# Designing a minibinder against a DUF3906 family protein

The target was a DUF3906 family protein from Bacillales.

Target sequence: MYLYRLEVECDKGKLVVITAAEDEEKAFSAVDEHVERHFLTMPDIREVTLLEKKRISPGTAYVIET

Starting binder sequence: NNNNSYYEISYEQAVEILKRIAMKVGARLYIYLGTIAKVKKKGSKKAIELDIYELAASKEYKEILIREFLKEFGDLITEEEILEVIKEV

Predicted structure:
């Protein structure tokens, strides 16, 4: 089980997604599903970039500067 | 531009070219840890998979793009349209 950090480029702008998944395919599937549901209208997703992955354990985290 | 230590296009140019061609065929660009690009339409089992650094360093990067996109998406895009994207970036 890994914690993935992904970046999504779509017509709504740029999104950061953090998801727990067993592998990269499931991480991409989770991103696609949740981004498409998040906006109530299906965004035009142009690019999904997997930036980092970490094995999950207590204290696993990503620091994101905004 | 035949030097192995020399890139034909930047990483950023390679990504932008891939993204624009993917958009023209209704596909998405997926990037794995900065190195592997996969271009795939939702619901399709066909995908293009390329090493972005290898593409950017190749003297034949235009031919690689044409071959790979026409192989999987030749019914949706032409060589001329691929070359137009390359010129724009």
């Amino acid at each position: 089980m890994y914690l993935y950090r992904l970046e999504v480029e779509c017509d709504k702008g740029k999104l950061v997604v953090i998801t727990a998944a067993e592998d990269e395919e499931k991480a991409f599937s989770a991103v696609d599903e949740h981004v498409e549901r998040h906006f109530l209208t299906m965004p035009d997703i142009r690019e999904v970039t997997l930036l980092e992955k970490k094995r999950i354990s207590p204290g696993t985290a990503y620091v994101i500067e905004t | 531009n035949n030097n192995n230590s020399y890139y034909e296009i930047s990483y950023e140019q390679a990504v932008e070219i891939l993204k624009r061609i993917a958009m023209k065929v209704g596909a998405r660009l997926y990037i794995y840890l900065g190195t592997i690009a996969k271009v795939k339409k939702k619901g399709s089992k066909k995908a293009i998979e390329l090493d972005i650094y290898e593409l950017a360093a190749s003297k034949e990067y235009k031919e690689i793009l044409i071959r790979e996109f026409l192989k999987e998406f030749g019914d949706l895009i032409t060589e001329e349209e691929i070359l137009e994207v390359i010129k724009e970036v």

All structures and outcomes described here were computed, and none was measured experimentally.

## Candidate 1

With binder lysine 19 changed to serine and methionine 23 to phenylalanine, predicted affinity stayed about level with the starting design, which remained the reference. In the first helix, Ser19 gave up salt bridges to target Glu9 and Glu47, while Phe23 took methionine's place against target Arg46. New contacts from binder Arg28 to the target's Arg46 and Ile45 backbone may have compensated.

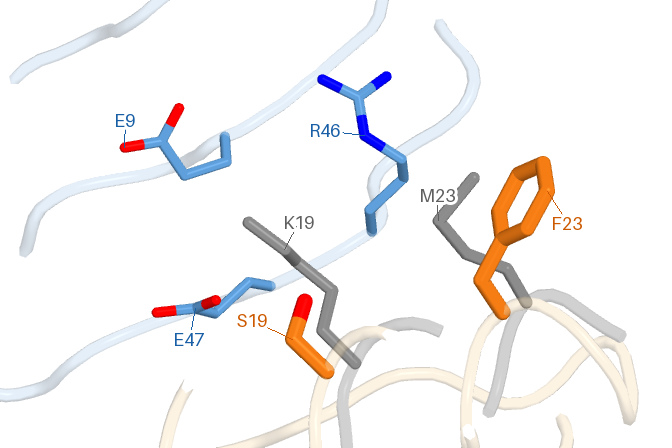
Lysine 19 to serine and methionine 23 to phenylalanine near target Glu9, Arg46 and Glu47, with old side chains gray, new ones orange and target residues blue. In every panel, a dashed line is a polar contact in that particular model; the text follows the consensus of the predictions, so the two can differ.

## Candidate 2

Changing leucine 50 to isoleucine yielded a binder predicted to grip more firmly, and it became the reference. Neither side chain, in the binder's third strand, touched the target consistently. Binder Tyr30 gained packing against target Asp32, suggesting an indirect effect.

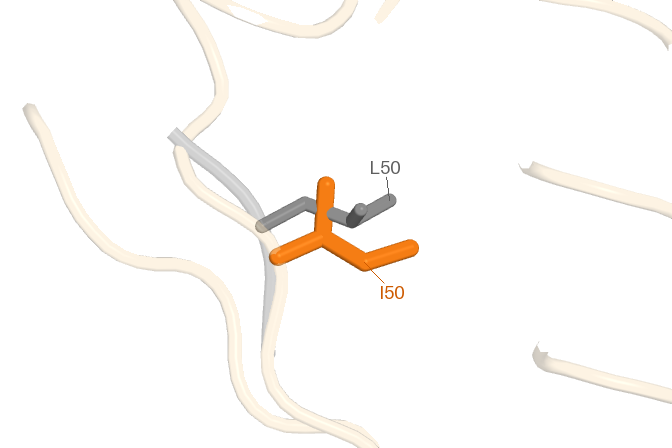
Binder leucine 50 to isoleucine, with no target residue close enough to draw.

## Candidate 3

The binder carrying leucine 29 to isoleucine and lysine 38 to asparagine underperformed the reference in modelled binding. Ile29 preserved the leucine's contacts, but Asn38, in the second strand, lost the salt bridge to target Glu25. Losing that charge pair was a plausible cause, although binder Lys19, Met23 and Tyr32 also shed contacts and neither edit was tested alone.

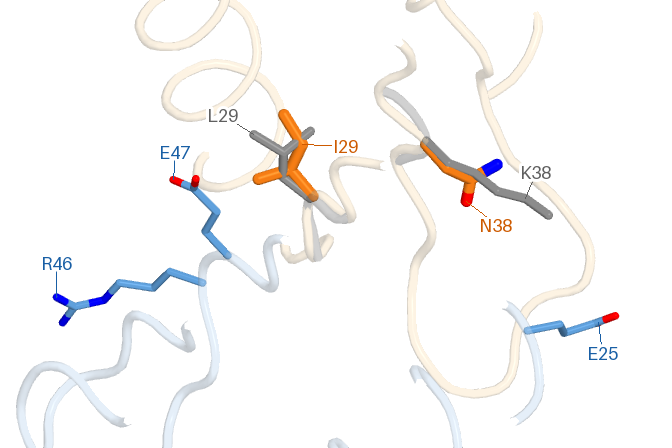
Leucine 29 to isoleucine and lysine 38 to asparagine, with target Glu25, Arg46 and Glu47.

## Candidate 4

When binder tyrosine 32 was changed to serine and alanine 47 to glutamine, predicted affinity rose greatly, and both edits entered the reference. In the first strand, Tyr32 had rested against target Glu24 and Phe28 and hydrogen-bonded to Glu25; serine instead hydrogen-bonded to Glu24. Binder loop position 47 made no lasting target contact before or after. A small polar side chain may have suited this acidic patch, but the gain belonged to the pair.

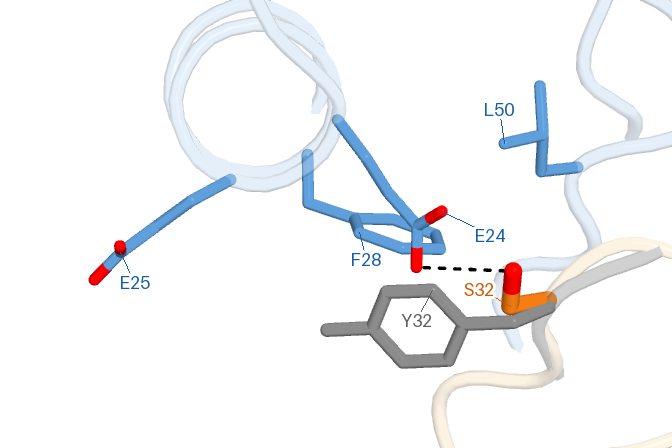
Tyrosine 32 to serine, with target Glu24, Glu25, Phe28 and Leu50.

## Candidate 5

Changing leucine 29 to serine gave a binder expected to hold less firmly than the reference. This first-strand position kept its backbone hydrogen bonds to target Arg46 and Val48 but stopped packing against Glu47, which also lost its salt bridge to binder Lys19. The leucine side chain apparently added something beyond strand pairing.

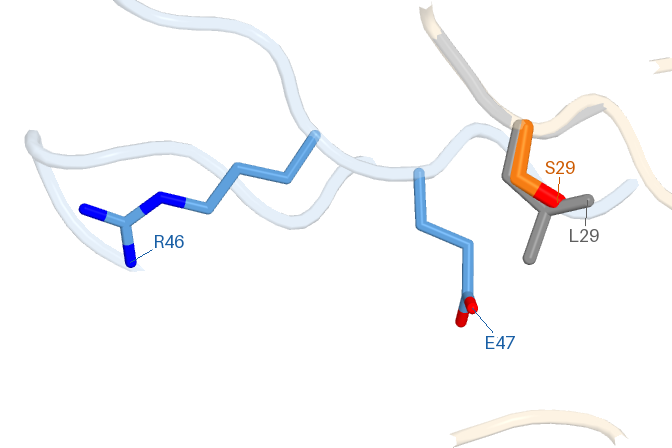
Leucine 29 to serine, beside target Arg46 and Glu47.

## Candidate 6

The binder bearing isoleucine 31 to glutamine and serine 32 to alanine fell far below the reference in predicted binding. Gln31 retained backbone bonds to target Val48 and Leu50 but replaced packing against Glu47 with a hydrogen bond. Ala32 exchanged the hydrogen bond to target Glu24 for contact with Phe28 and Leu50. Removing a hydrophobic, strand-favoring isoleucine may have been costly, though the effects could not be separated.

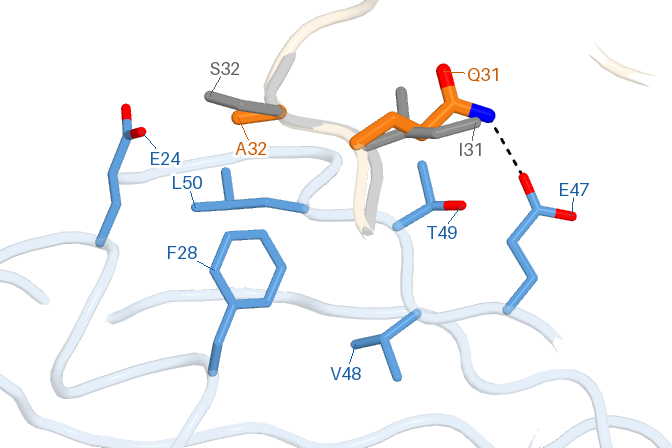
Isoleucine 31 to glutamine and serine 32 to alanine, with target Glu24, Phe28 and Glu47 through Leu50.

## Candidate 7

After binder serine 32 was changed to lysine and leucine 33 to tryptophan, computed affinity hardly moved, and the reference stood. Lys32 lay against target Glu24 and Phe28 without serine's hydrogen bond. In the adjoining loop, Trp33 kept leucine's packing and backbone bond with target Leu50 and also reached Tyr4, Glu24 and Leu51 through Lys53. Broader contact brought no net benefit, perhaps because the edits offset each other.

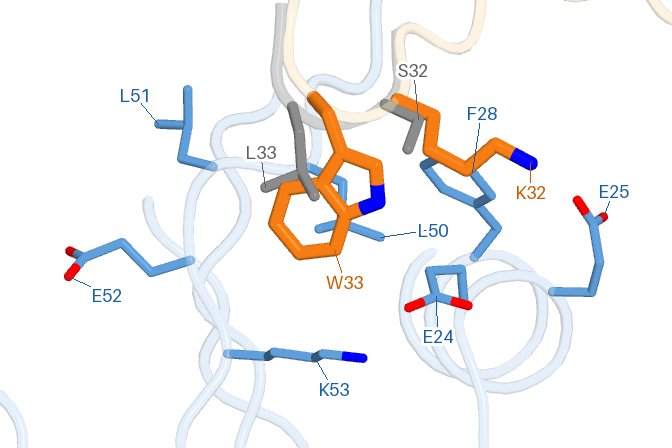
Serine 32 to lysine and leucine 33 to tryptophan, with target Glu24, Phe28 and Leu50 through Lys53.

## Candidate 8

Changing arginine 28 to tyrosine and leucine 29 to arginine produced a binder with a much weaker predicted grip than the reference. In the first strand, Tyr28 touched target Ile45 and Arg46 but lacked arginine's salt bridges to Asp32 and Glu36. Binder Lys42 also lost its bridge to target Glu36. Arg29 paired with target Glu47, but that new charge pair apparently could not replace those to the acidic helix.

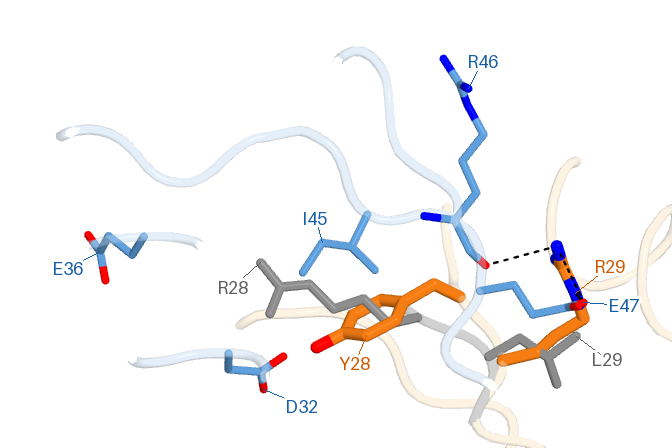
Arginine 28 to tyrosine and leucine 29 to arginine, with target Asp32, Glu36 and Ile45 through Glu47.

## Candidate 9

The binder with valine 15 changed to isoleucine and glycine 34 to phenylalanine trailed the reference in modelled binding. Position 15, in the first helix, still only grazed target Glu47. Loop residue Gly34 had brushed target Leu50, whereas phenylalanine leaned on Leu51. These contacts did not explain the decline.

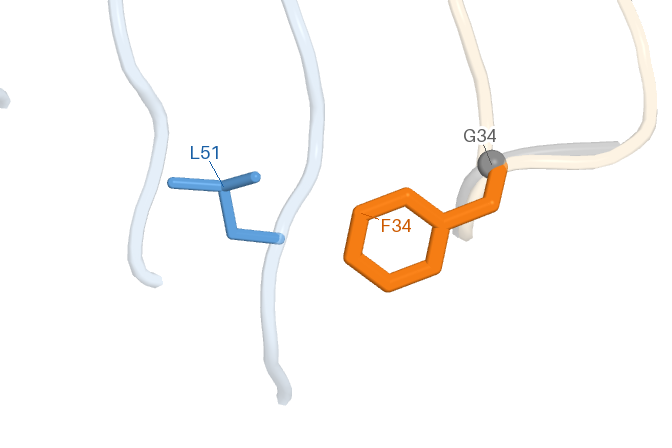
Glycine 34 to phenylalanine, beside target Leu51.

## Candidate 10

With binder arginine 28 changed to tryptophan and leucine 29 to histidine, predicted affinity dropped far below that of the reference. The binder could not be placed reliably on the target, so its new contacts were unknown. Tryptophan's inability to form arginine's salt bridges to target Asp32 and Glu36 may have contributed.

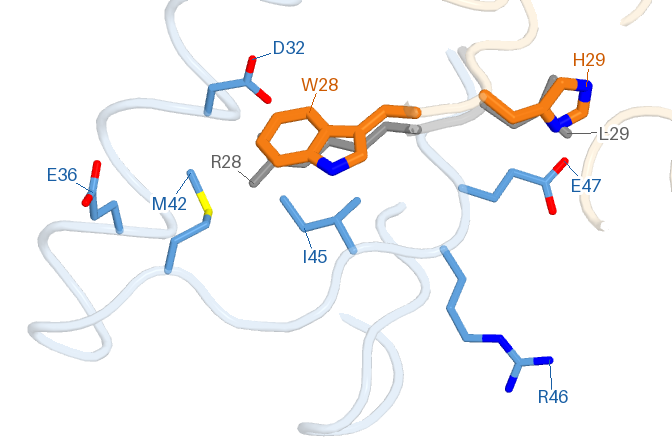
Arginine 28 to tryptophan and leucine 29 to histidine, with target Asp32, Glu36, Met42 and Ile45 through Glu47.

## Candidate 11

Changing arginine 28 to lysine yielded a binder predicted to hold far less firmly than the reference. Lysine kept the salt bridge to target Glu36 and the packing against Ile45, but lost the bridge to Asp32. Positive charge alone therefore seemed insufficient: arginine's broad guanidinium group could probably span both carboxylates where lysine's single amine could not.

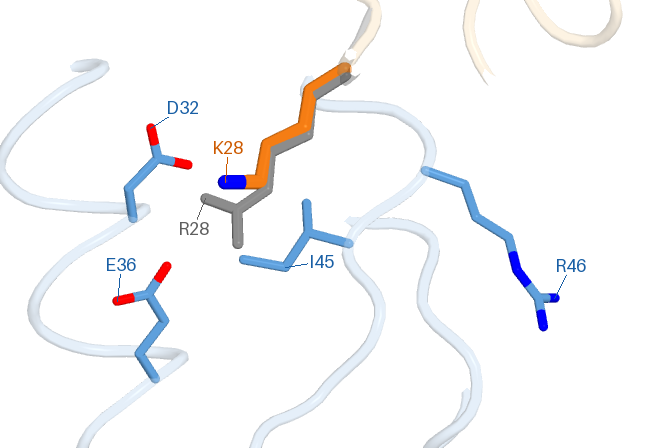
Arginine 28 to lysine, with target Asp32, Glu36, Ile45 and Arg46.

## Candidate 12

The binder carrying lysine 19 to serine and leucine 33 to threonine greatly underperformed the reference in computed binding. Ser19 again forfeited the bridges to target Glu9 and Glu47, while Thr33 touched target Leu50 without leucine's backbone bond. Ser19 had been tolerated in candidate 1, which cast suspicion on threonine, although that binder also differed elsewhere.

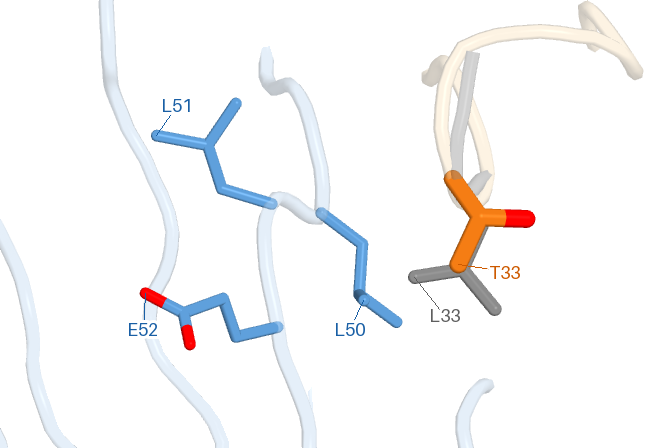
Leucine 33 to threonine, with target Leu50, Leu51 and Glu52.

## Candidate 13

When binder glutamine 47 was changed to lysine, expected affinity stayed about the same, and the reference kept glutamine. Neither residue engaged the target steadily from this loop, so the added charge presumably had no partner there.

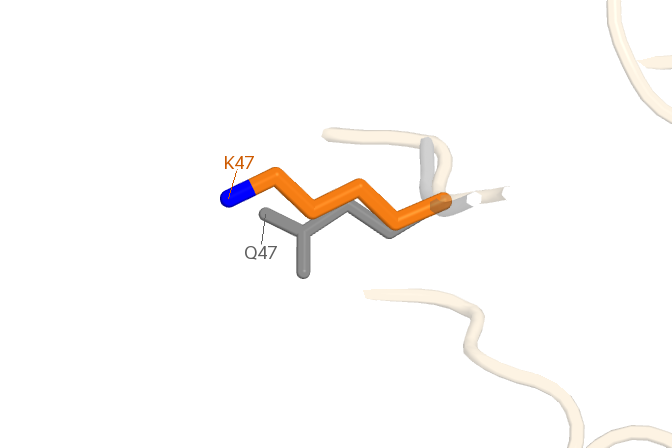
Glutamine 47 to lysine, with no target residue near enough to show.

## Candidate 14

Changing serine 32 to threonine and glutamate 60 to aspartate gave a binder with a far looser modelled grip than the reference. Thr32 lost the hydrogen bond to target Glu24 and only skimmed Glu24, Phe28 and Leu50. Binder loop position 60 had no stable target contact in either form. Threonine's extra methyl group may have misdirected its hydroxyl, though an indirect effect of Asp60 remained possible.

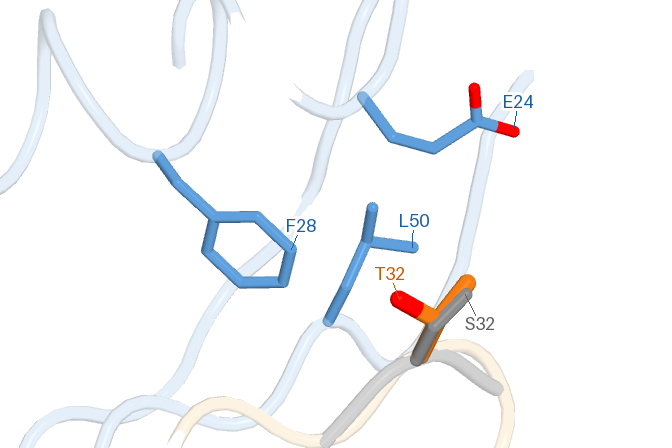
Serine 32 to threonine, with target Glu24, Phe28 and Leu50.

## Candidate 15

The binder bearing leucine 33 to valine fell short of the reference in predicted binding. Valine still touched target Leu50 but lost the backbone bond to it, and binder Ser32 lost its bond to target Glu24. Together with the threonine result, this suggested that branching next to the backbone fitted position 33 poorly.

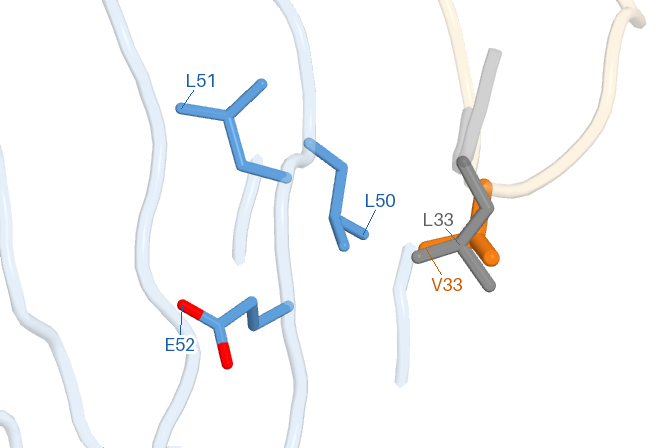
Leucine 33 to valine, with target Leu50, Leu51 and Glu52.

## Candidate 16

With binder threonine 35 changed to glycine and leucine 70 to lysine, predicted affinity increased, and both edits joined the reference. Neither position, in the second strand and third helix respectively, contacted the target steadily before or after. Binder Leu33 gained packing against target Leu51 and Lys53 but lost its backbone bond to Leu50. Binder Lys19 also lost its bridge to target Glu47, and binder Ser32 its bond to target Glu24. The loop may have settled differently, but the contacts did not clearly explain the gain.

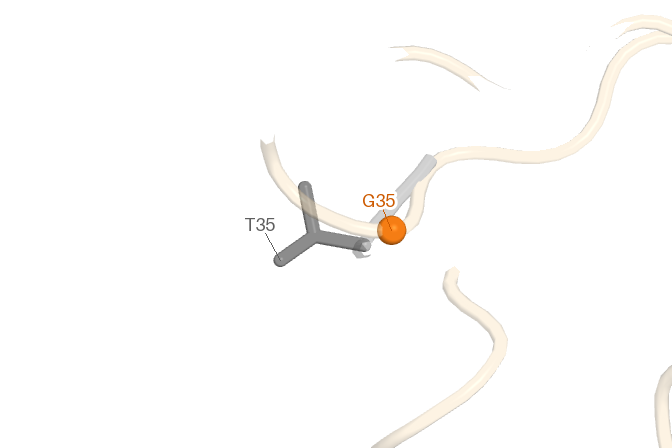
Threonine 35 to glycine, with no target residue close enough to draw.

## Candidate 17

Changing lysine 19 to arginine and isoleucine 31 to valine produced a binder expected to grip less firmly than the reference. Arg19 bridged to target Glu47 in place of Glu9 and, like binder Met23, lost contact with target Arg46. The shorter Val31 kept its backbone bonds and contact with target Thr49 but no longer packed against Glu47. Reduced packing at either site could have been responsible.

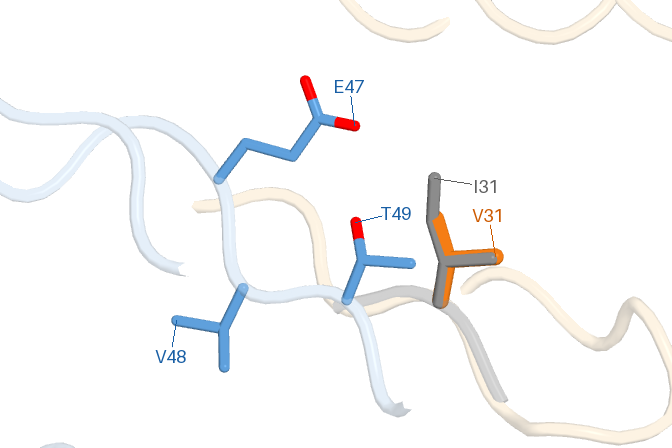
Isoleucine 31 to valine, with target Glu47, Val48 and Thr49.

## The final design and what the predictions favored

Candidate 16 was the best design, with a confidently modelled interface and far better predicted binding than the start. It carried tyrosine 32 to serine, threonine 35 to glycine, alanine 47 to glutamine, leucine 50 to isoleucine and leucine 70 to lysine.

Final binder sequence: NNNNSYYEISYEQAVEILKRIAMKVGARLYISLGGIAKVKKKGSKKQIEIDIYELAASKEYKEILIREFKKEFGDLITEEEILEVIKEV

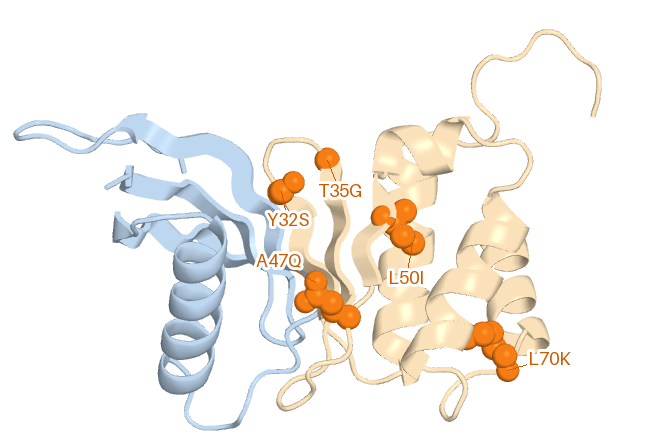
The final complex, with the target pale blue, the binder pale orange and side chains differing from the start as orange spheres.

The predictions favored a binder strand paired with the target backbone at Arg46, Val48 and Leu50. Along it, hydrophobic Leu29 and Ile31 covered target Glu47 and Thr49, while binder Tyr30, never varied, met target Phe28, Asp32 and Val48. The clearest preference was for arginine at binder position 28, bridging target Asp32 and Glu36. Binder Lys19, Lys38 and Lys42 supplied further positive charge opposite target Glu9, Glu25 and Glu36, respectively.

At the strand's end, the predictions favored small, polar serine at binder position 32 and leucine at 33, although a lysine and tryptophan pair was tolerated. They disfavored replacing Arg28, even with lysine, shrinking Leu29 to serine, and placing a β-branched residue at 33. On the weaker evidence of paired edits, they also disfavored replacing Ile31 or Lys38 and placing alanine or threonine at 32.